Researcher: The target is a LUD domain-containing protein from Neptuniibacter: MEKLKRKLSLLNVPVYEIQEDSELTNVLYQHLDQLGEELVSAPLKLYFGTHNVDAATSDNQLNVIVFQTLLAVEESSILFVDKGVNDNINLLNVSHYSALIVQERNIVDSIEVALHRISSASGYYNNYMEIISPDSIPSNSIIIIKKD

The starting nanobody, numbered sequentially along its chain, is: QVQLVESGGGSVQAGGSLRLSCAASGNVRSLAAMGWFRQGPGKEREGVASIDLRLGTTYYTDSVKGRFTISQDNAKNTIYLQMNSLKPEDTAMYFCAGGPYVVVGRIKEEDYDYWGRGTQVTVSS

Co-folded model of the target and the binder:
Amino acid sequence: MEKLKRKLSLLNVPVYEIQEDSELTNVLYQHLDQLGEELVSAPLKLYFGTHNVDAATSDNQLNVIVFQTLLAVEESSILFVDKGVNDNINLLNVSHYSALIVQERNIVDSIEVALHRISSASGYYNNYMEIISPDSIPSNSIIIIKKD
Amino acid sequence: QVQLVESGGGSVQAGGSLRLSCAASGNVRSLAAMGWFRQGPGKEREGVASIDLRLGTTYYTDSVKGRFTISQDNAKNTIYLQMNSLKPEDTAMYFCAGGPYVVVGRIKEEDYDYWGRGTQVTVSS
Repeated sequence: MEKLKRKLSLLNVPVYEIQEDSELTNVLYQHLDQLGEELVSAPLKLYFGTHNVDAATSDNQLNVIVFQTLLAVEESSILFVDKGVNDNINLLNVSHYSALIVQERNIVDSIEVALHRISSASGYYNNYMEIISPDSIPSNSIIIIKKD
Repeated sequence: QVQLVESGGGSVQAGGSLRLSCAASGNVRSLAAMGWFRQGPGKEREGVASIDLRLGTTYYTDSVKGRFTISQDNAKNTIYLQMNSLKPEDTAMYFCAGGPYVVVGRIKEEDYDYWGRGTQVTVSS
């Protein structure tokens, strides 16, 4: 994963590491604190990759949309992001904060390995997938690497 | 549309234990949070415990910390509330709730869209 982290660092994409999923909220507060005190004082509202966070959630709470990645490519830092069952929402381009969770065990060496694993995994449950190059990661996004 | 069905309520002596269950059905993939609320005699309904269904993070109201444990079985779309060291003031109708997002550290009715019918818990001296 060192090539992945190095490339993201060169692109100024924030990267954090966690051991347990329960650490995610602390990492999110740490990151938002670096952006400003006002952002830290509001309750943190977490959405998971499948929900519309538009005008229907019009309170002043901080919204973070959490995505799981299916795979990440070590050589190129390309991400295969699970978008859930709702294809009509471009969550990565909205004004919300996004967290992309990358499982260490799902980091593969090359795009060829990634494509092989996807074609071998027959368990798509109406979920949509987005392939994102590291240059296309929105500025309001952070990467969370979950260590094995 | 999500349906929530509670079970496991009953009567118990102070110091005893009960385990509540709440099974979710329907569009369960829309849920990010589930939790337990309770309403005692002459009181407003209050949050008890909640769980982030994706991350597993749990939250508790202060009066139950260390005595109650919320948990989930994702394969069965079910959450549980293990209630230990029960006190007479825990007597209430307990409601299961589900919602589309998690508010970190907060258990409020306004954040939950779906509700069960409730199960009675009675703790006698």

Modeller: All structures and binding effects discussed here are predicted by computer, and none is measured experimentally.

Researcher: What does p.Pro100Leu do in the binder's CDR3 loop, where proline grazes target Tyr47 and His51?

Modeller: Predicted binding is essentially unchanged, so the starting design remains the running best. Leucine finds no lasting contact, which may be why its extra hydrophobic surface adds nothing.

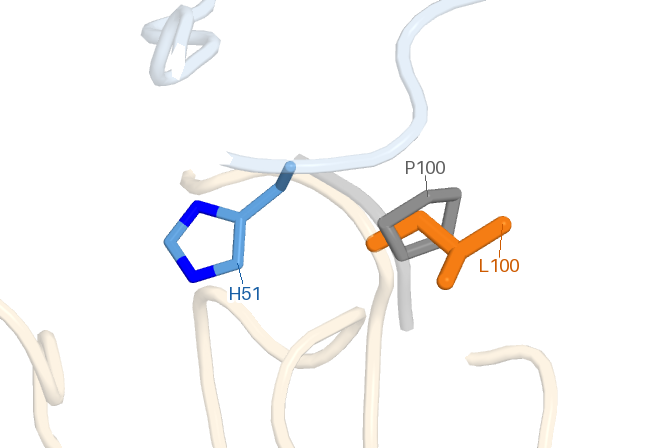
p.Pro100Leu is shown with the old side chain gray, the new one orange and target His51 blue. Here and below, any dashes link polar atoms that lie close in one sampled model; some don't hold up in repeat predictions, and the text doesn't count them.

Researcher: CDR3's Val104 nestles against target Thr25, Tyr29, Leu44 and Leu46, and their backbones hydrogen-bond at Leu44. What about p.Val104Trp?

Modeller: It is predicted to diminish binding sharply. No reliable bound arrangement emerges. Probably this largely hydrophobic patch accommodates a compact valine but lacks room for tryptophan's double ring.

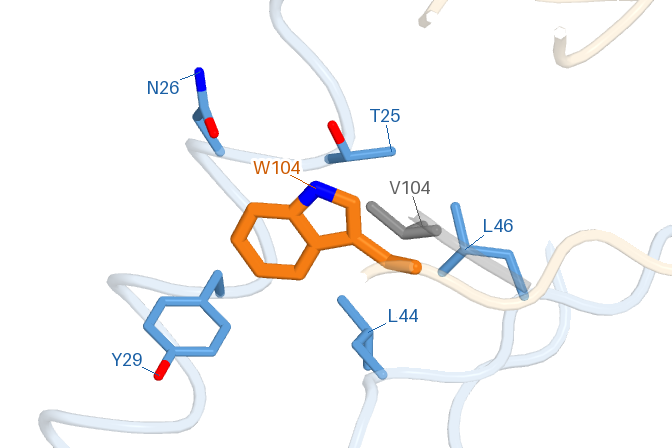
p.Val104Trp is shown with target Thr25, Tyr29, Leu44 and Leu46.

Researcher: And p.Tyr101Asp? That CDR3 tyrosine lies against target Lys45 and Tyr47.

Modeller: This design comes out far behind in the prediction and cannot be placed with confidence. Aspartate might seem a partner for lysine, but its short, charged side chain probably cannot replace a ring's broad packing surface.

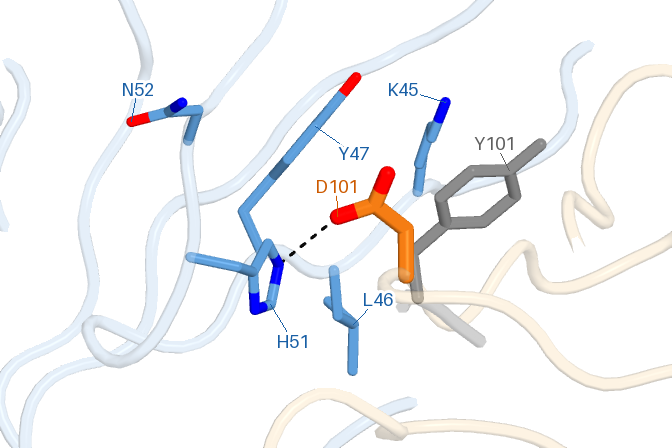
p.Tyr101Asp appears with target Lys45, Tyr47 and His51.

Researcher: Next is p.Tyr59Asp/p.Pro100Val. Tyr59 in CDR2 brushes target Thr25, while Pro100 skims target Tyr47 and His51.

Modeller: The pair is predicted to diminish binding. The nanobody sits differently: Asp59 forms a salt bridge with target Arg105, while Val100 meets target Val85 and makes a backbone hydrogen bond to target Asn127. These contacts apparently do not compensate for leaving the original arrangement.

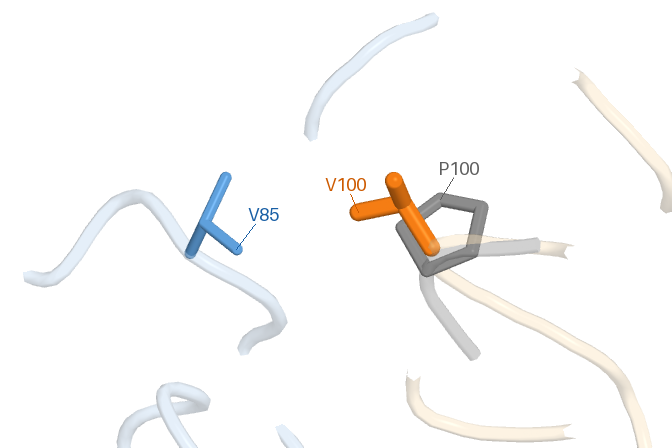
p.Pro100Val is shown with target Val85, the old binder overlaid on the new pose.

Researcher: How does p.Tyr101His/p.Val102Ile/p.Val103Ala fare? Besides Tyr101's packing, it involves Val102's backbone bond to target Leu46 and Val103's contact with target Pro43 and Lys45.

Modeller: It falls far behind in the prediction, with no dependable pose. Shrinking positions 101 and 103 may strip away packing that supports the backbone pairing, though the three effects cannot be separated.

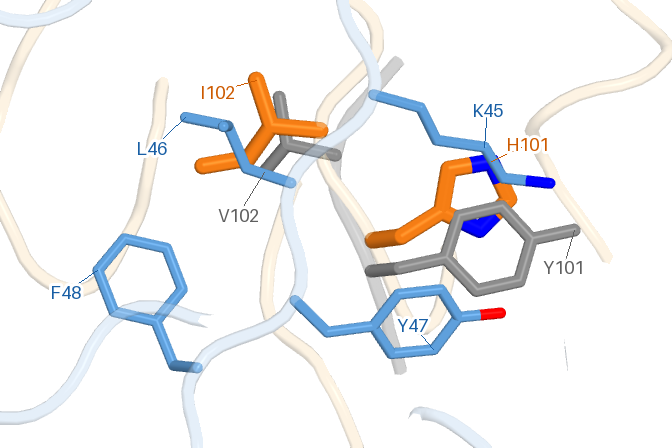
p.Val102Ile and p.Tyr101His appear with target Lys45, Leu46, Tyr47 and Phe48.

Researcher: What about p.Asp52Asn in CDR2, where aspartate rests on target Phe48?

Modeller: This is predicted to boost binding, and the design becomes the running best. Binder Asn52 keeps that contact, and binder Thr57 now meets target Ser22. A neutral amide is probably easier to bury beside an aromatic ring than a similarly sized, negatively charged group.

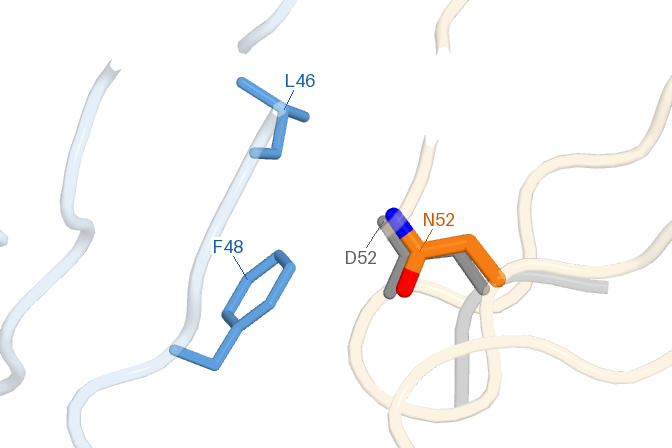
p.Asp52Asn is shown with target Leu46 and Phe48.

Researcher: On that background, p.Tyr101Arg/p.Val104Ala changes the ring beside target Lys45 and Tyr47 and the valine among target Thr25, Tyr29, Leu44 and Leu46. What happens?

Modeller: The prediction puts it far behind, without a trustworthy placement. Alanine likely underfills the hydrophobic patch, and arginine brings positive charge near target Lys45. Either could be responsible.

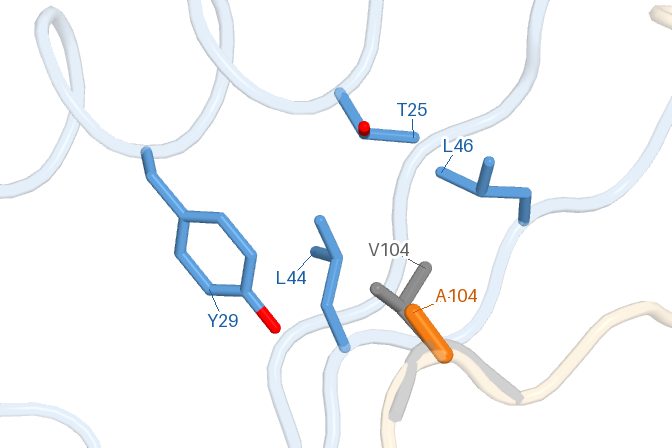
p.Val104Ala is overlaid on the earlier pose with target Thr25, Tyr29, Leu44 and Leu46.

Researcher: And p.Leu55Tyr/p.Arg106Phe? CDR2's Leu55 fits against target Asp21, Leu24 and Phe48, and CDR3's Arg106 leans on target Pro43.

Modeller: Binding is predicted to diminish greatly. The new contacts are too uncertain to read, but tyrosine may be too bulky for leucine's niche. The phenylalanine could also contribute.

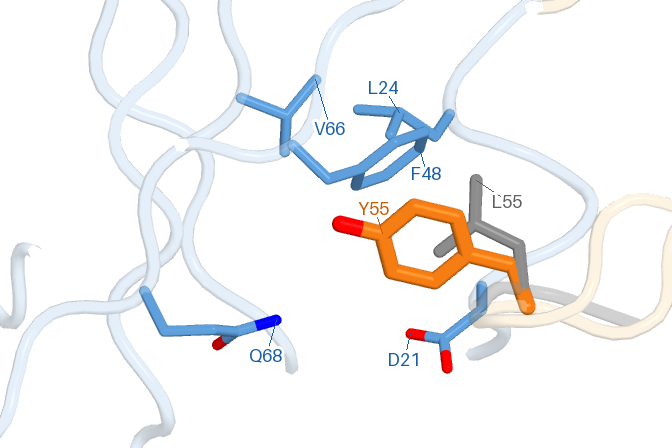
p.Leu55Tyr is overlaid on the earlier pose with target Asp21, Leu24 and Phe48.

Researcher: What of p.Ser30Leu/p.Leu55Arg? It changes the same leucine, plus a CDR1 serine that has no stable contact in the running best.

Modeller: It too comes out far behind in the prediction, and no convincing complex forms. Burying arginine's charge against target Leu24 and Phe48 is a plausible cost, although this design does not isolate it.

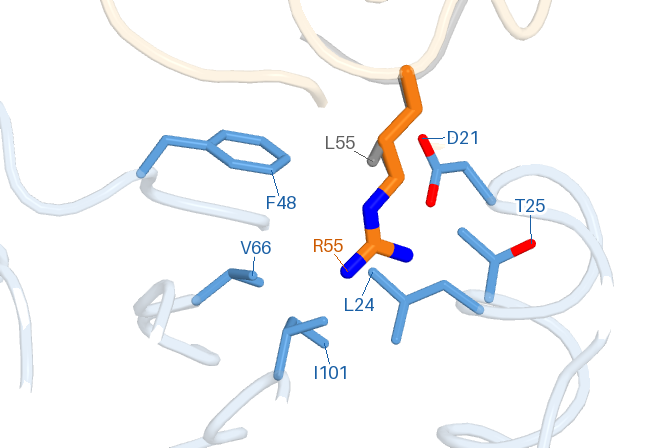
p.Leu55Arg is superimposed on the earlier pose with target Asp21, Leu24 and Phe48.

Researcher: Then comes p.Leu55Phe/p.Tyr101Leu/p.Val103Pro. Leu55 and Tyr101 pack as before, and Val103 touches target Lys45.

Modeller: Together they are predicted to diminish binding severely, leaving the pose unresolved. All the replacements are hydrophobic, so shape probably matters too. Proline also restricts the backbone and could distort the stretch that pairs with the target.

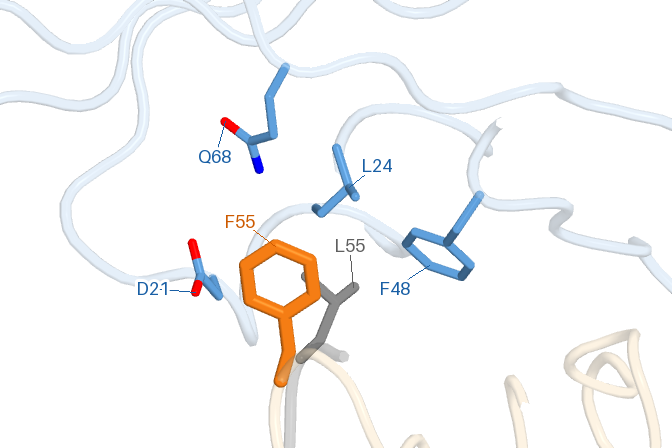
p.Leu55Phe is laid onto the earlier pose with target Asp21, Leu24, Phe48 and Gln68.

Researcher: How about p.Ser30Asn/p.Thr57Asn? Ser30 lacks a steady partner, and CDR2's Thr57 sits against target Ser22.

Modeller: This comes out ahead in the prediction and becomes the running best. Asn57 keeps the packing and hydrogen-bonds to target Thr25 and the backbone of Ser22, while binder Leu55 gains a backbone bond with that serine. Asn30 has no stable contact, so the amide at 57 is the likelier contributor, though it is never added alone.

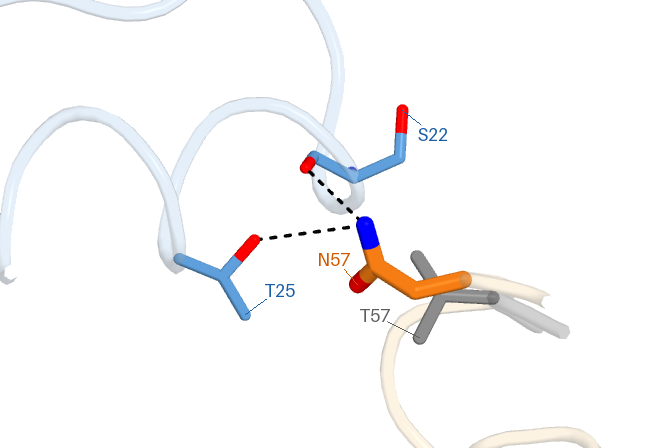
p.Thr57Asn appears with target Ser22 and Thr25.

Researcher: Binder Arg106 now only grazes target Pro43. What does p.Arg106Gly do?

Modeller: It is predicted to diminish binding substantially. Glycine makes no lasting contact, and binder Leu55 loses its backbone bond to target Ser22. Such a faint original contact hardly explains the drop; glycine may instead make CDR3 too flexible.

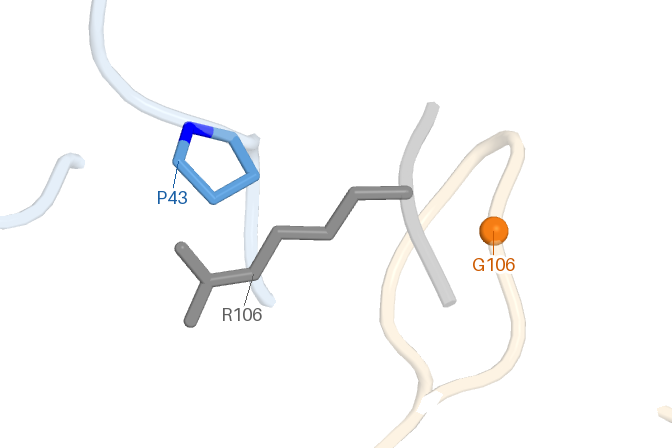
p.Arg106Gly is shown with target Pro43.

Researcher: And p.Arg29Ser/p.Arg106Thr, changing that same arginine along with CDR1's Arg29, which currently has no firm target contact?

Modeller: The prediction is about level, so the running best stays. Neither new residue engages the target steadily. Arginine thus seems dispensable at 106, consistent with a problem specific to glycine in the previous design.

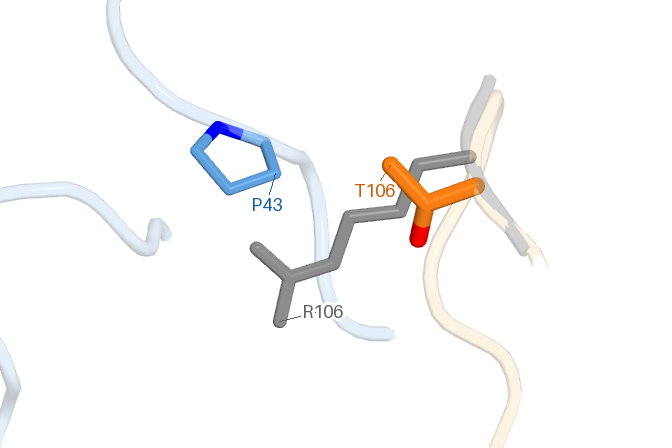
p.Arg106Thr is shown with target Pro43.

Researcher: CDR2's Arg54 lies against target Phe48. What follows from p.Arg54Ser?

Modeller: The design lands far behind in the prediction. Serine still touches Phe48, and binder Leu31 gains a backbone hydrogen bond to target His51, but the bonds from Leu55 to target Ser22 and from Asn57 to target Thr25 disappear. A longer side chain at 54 may help seat the whole loop.

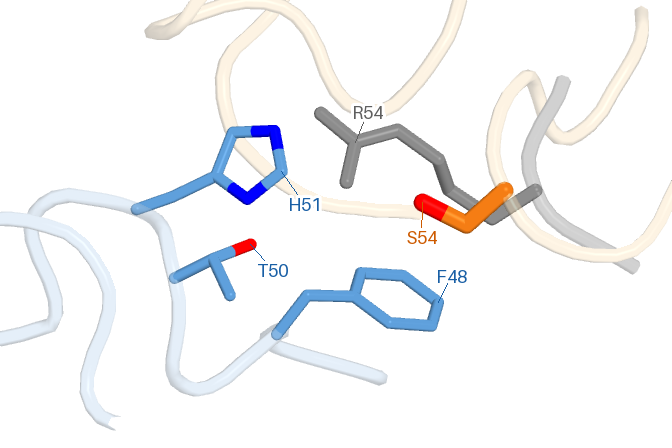
p.Arg54Ser appears with target Phe48, Thr50 and His51.

Researcher: What about p.Arg29Tyr/p.Leu55Ser/p.Pro100Thr? Of these, only Leu55 holds steady contacts, with target Asp21, Ser22, Leu24 and Phe48.

Modeller: Predicted binding diminishes steeply, and the nanobody has no well-defined placement. Small, polar serine probably leaves leucine's niche unfilled, though the other substitutions might also disturb their loops.

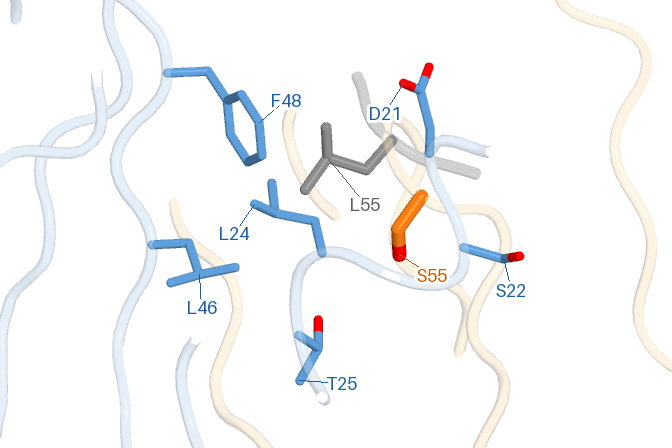
p.Leu55Ser is overlaid on the earlier pose with target Asp21, Ser22, Leu24 and Phe48.

Researcher: Consider p.Arg54Met/p.Arg106Ser/p.Tyr112Phe. Arg54 rests on target Phe48, Arg106 brushes target Pro43, and CDR3's Tyr112 has no regular target partner.

Modeller: The combination is predicted to boost binding and becomes the running best. Met54 packs against both Phe48 and His51 of the target, while Ser106 and Phe112 make no stable contact. CDR1 gains hydrogen bonds, from Arg29's backbone and Asn30 to target Asn52, and from Leu31's backbone to target His51. Methionine's long, uncharged chain plausibly suits the two rings, but the credit belongs to the set.

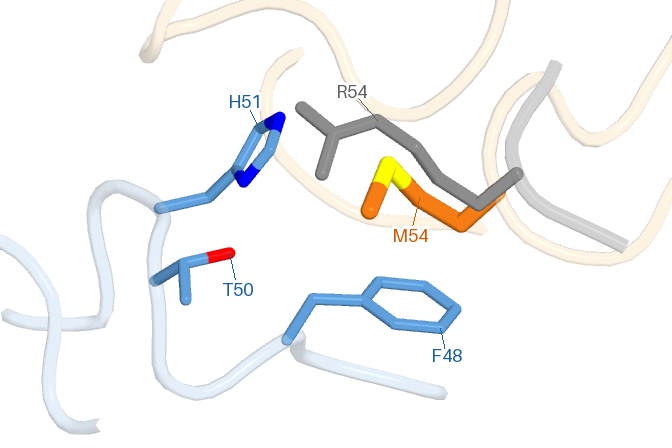
p.Arg54Met appears with target Phe48, Thr50 and His51.

Researcher: How does p.Leu31Tyr/p.Asn57Arg compare? Leu31 has that backbone bond to target His51, and Asn57 bonds to target Ser22 and Thr25.

Modeller: It comes out behind in the prediction. Tyr31 keeps the backbone bond, binder Val28 adds another to His51, and binder Arg29 packs against target His51 and Asn52. Arg57 still bonds to Ser22's backbone but loses the packing there and the Thr25 bond, which may outweigh CDR1's gains.

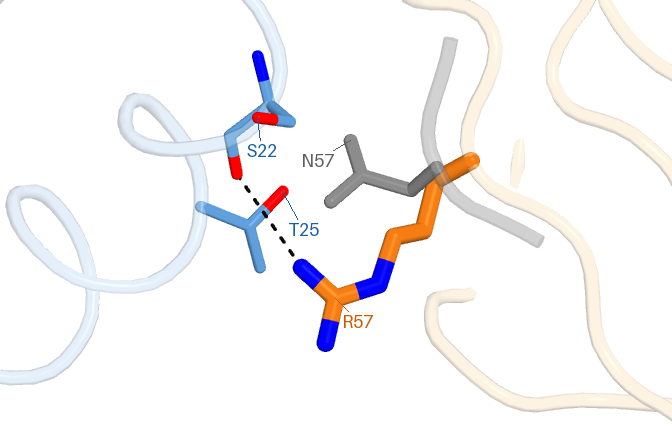
p.Asn57Arg is shown with target Ser22 and Thr25.

Researcher: And p.Asn52Ile/p.Met54Phe/p.Asn57Lys? Binder Asn52 lightly touches target Leu46 and Phe48, Met54 covers target Phe48 and His51, and Asn57 bridges target Ser22 and Thr25.

Modeller: This is predicted to diminish binding greatly. Ile52 only skims target Thr25, Leu46 and Phe48, and Phe54 keeps methionine's partners. Lys57 touches Ser22 without asparagine's hydrogen bonds, and binder Arg29 and Asn30 lose theirs to target Asn52. Those losses may explain the result, but no single substitution can be blamed.

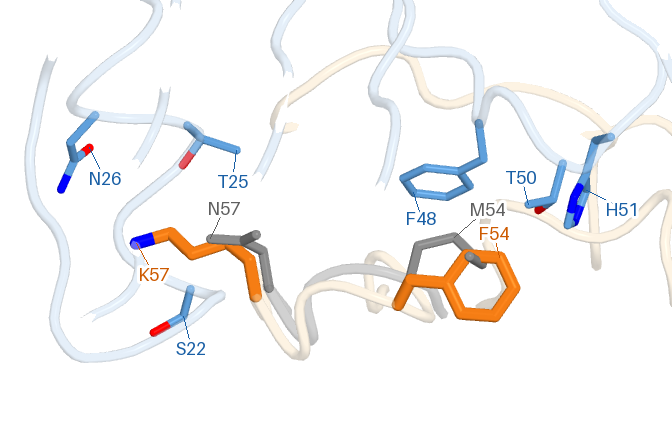
p.Met54Phe and p.Asn57Lys appear with target Ser22, Thr25, Phe48 and His51.

Researcher: Which design is best overall?

Modeller: The one carrying p.Ser30Asn/p.Asp52Asn/p.Arg54Met/p.Thr57Asn/p.Arg106Ser/p.Tyr112Phe comes out far ahead of the start in the prediction, with a confidently modelled interface. Its sequence is: QVQLVESGGGSVQAGGSLRLSCAASGNVRNLAAMGWFRQGPGKEREGVASINLMLGNTYYTDSVKGRFTISQDNAKNTIYLQMNSLKPEDTAMYFCAGGPYVVVGSIKEEDFDYWGRGTQVTVSS

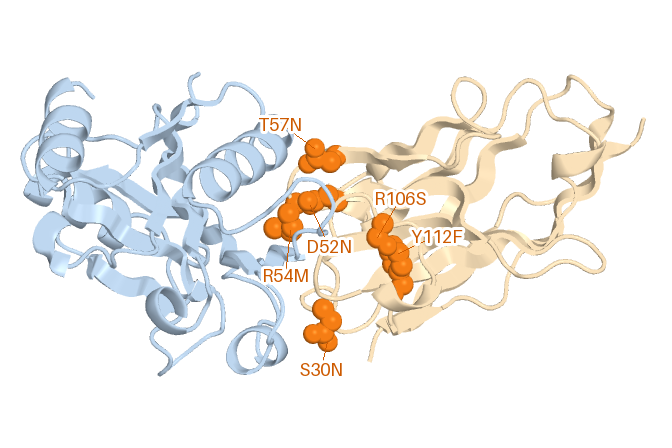
The whole final complex shows the target in pale blue, the binder in pale orange and side chains differing from the start as orange spheres.

Researcher: What does this target want from a binder?

Modeller: The predictions favor a CDR3 whose Val102 and Val104 pair backbones with target Leu46 and Leu44. Around that pairing, they favor aromatic Tyr101 against target Lys45 and Tyr47, Val103 against target Pro43 and Lys45, and a compact hydrophobic side chain at 104.

In CDR2, they favor uncharged residues around target Phe48: asparagine at 52, flexible methionine at 54 and leucine at 55. Asparagine at 57 supplies hydrogen bonds to target Ser22 and Thr25, while CDR1 positions 29 to 31 engage target His51 and Asn52, largely through backbone atoms. Only the gain at binder position 52 is isolated, and the case for keeping Leu55 rests on combined substitutions.

The predictions argue against tryptophan at 104, aspartate at 101, serine at 54 and glycine at 106, and more tentatively against aromatic, charged or small replacements at 55 and long, positive side chains at 57.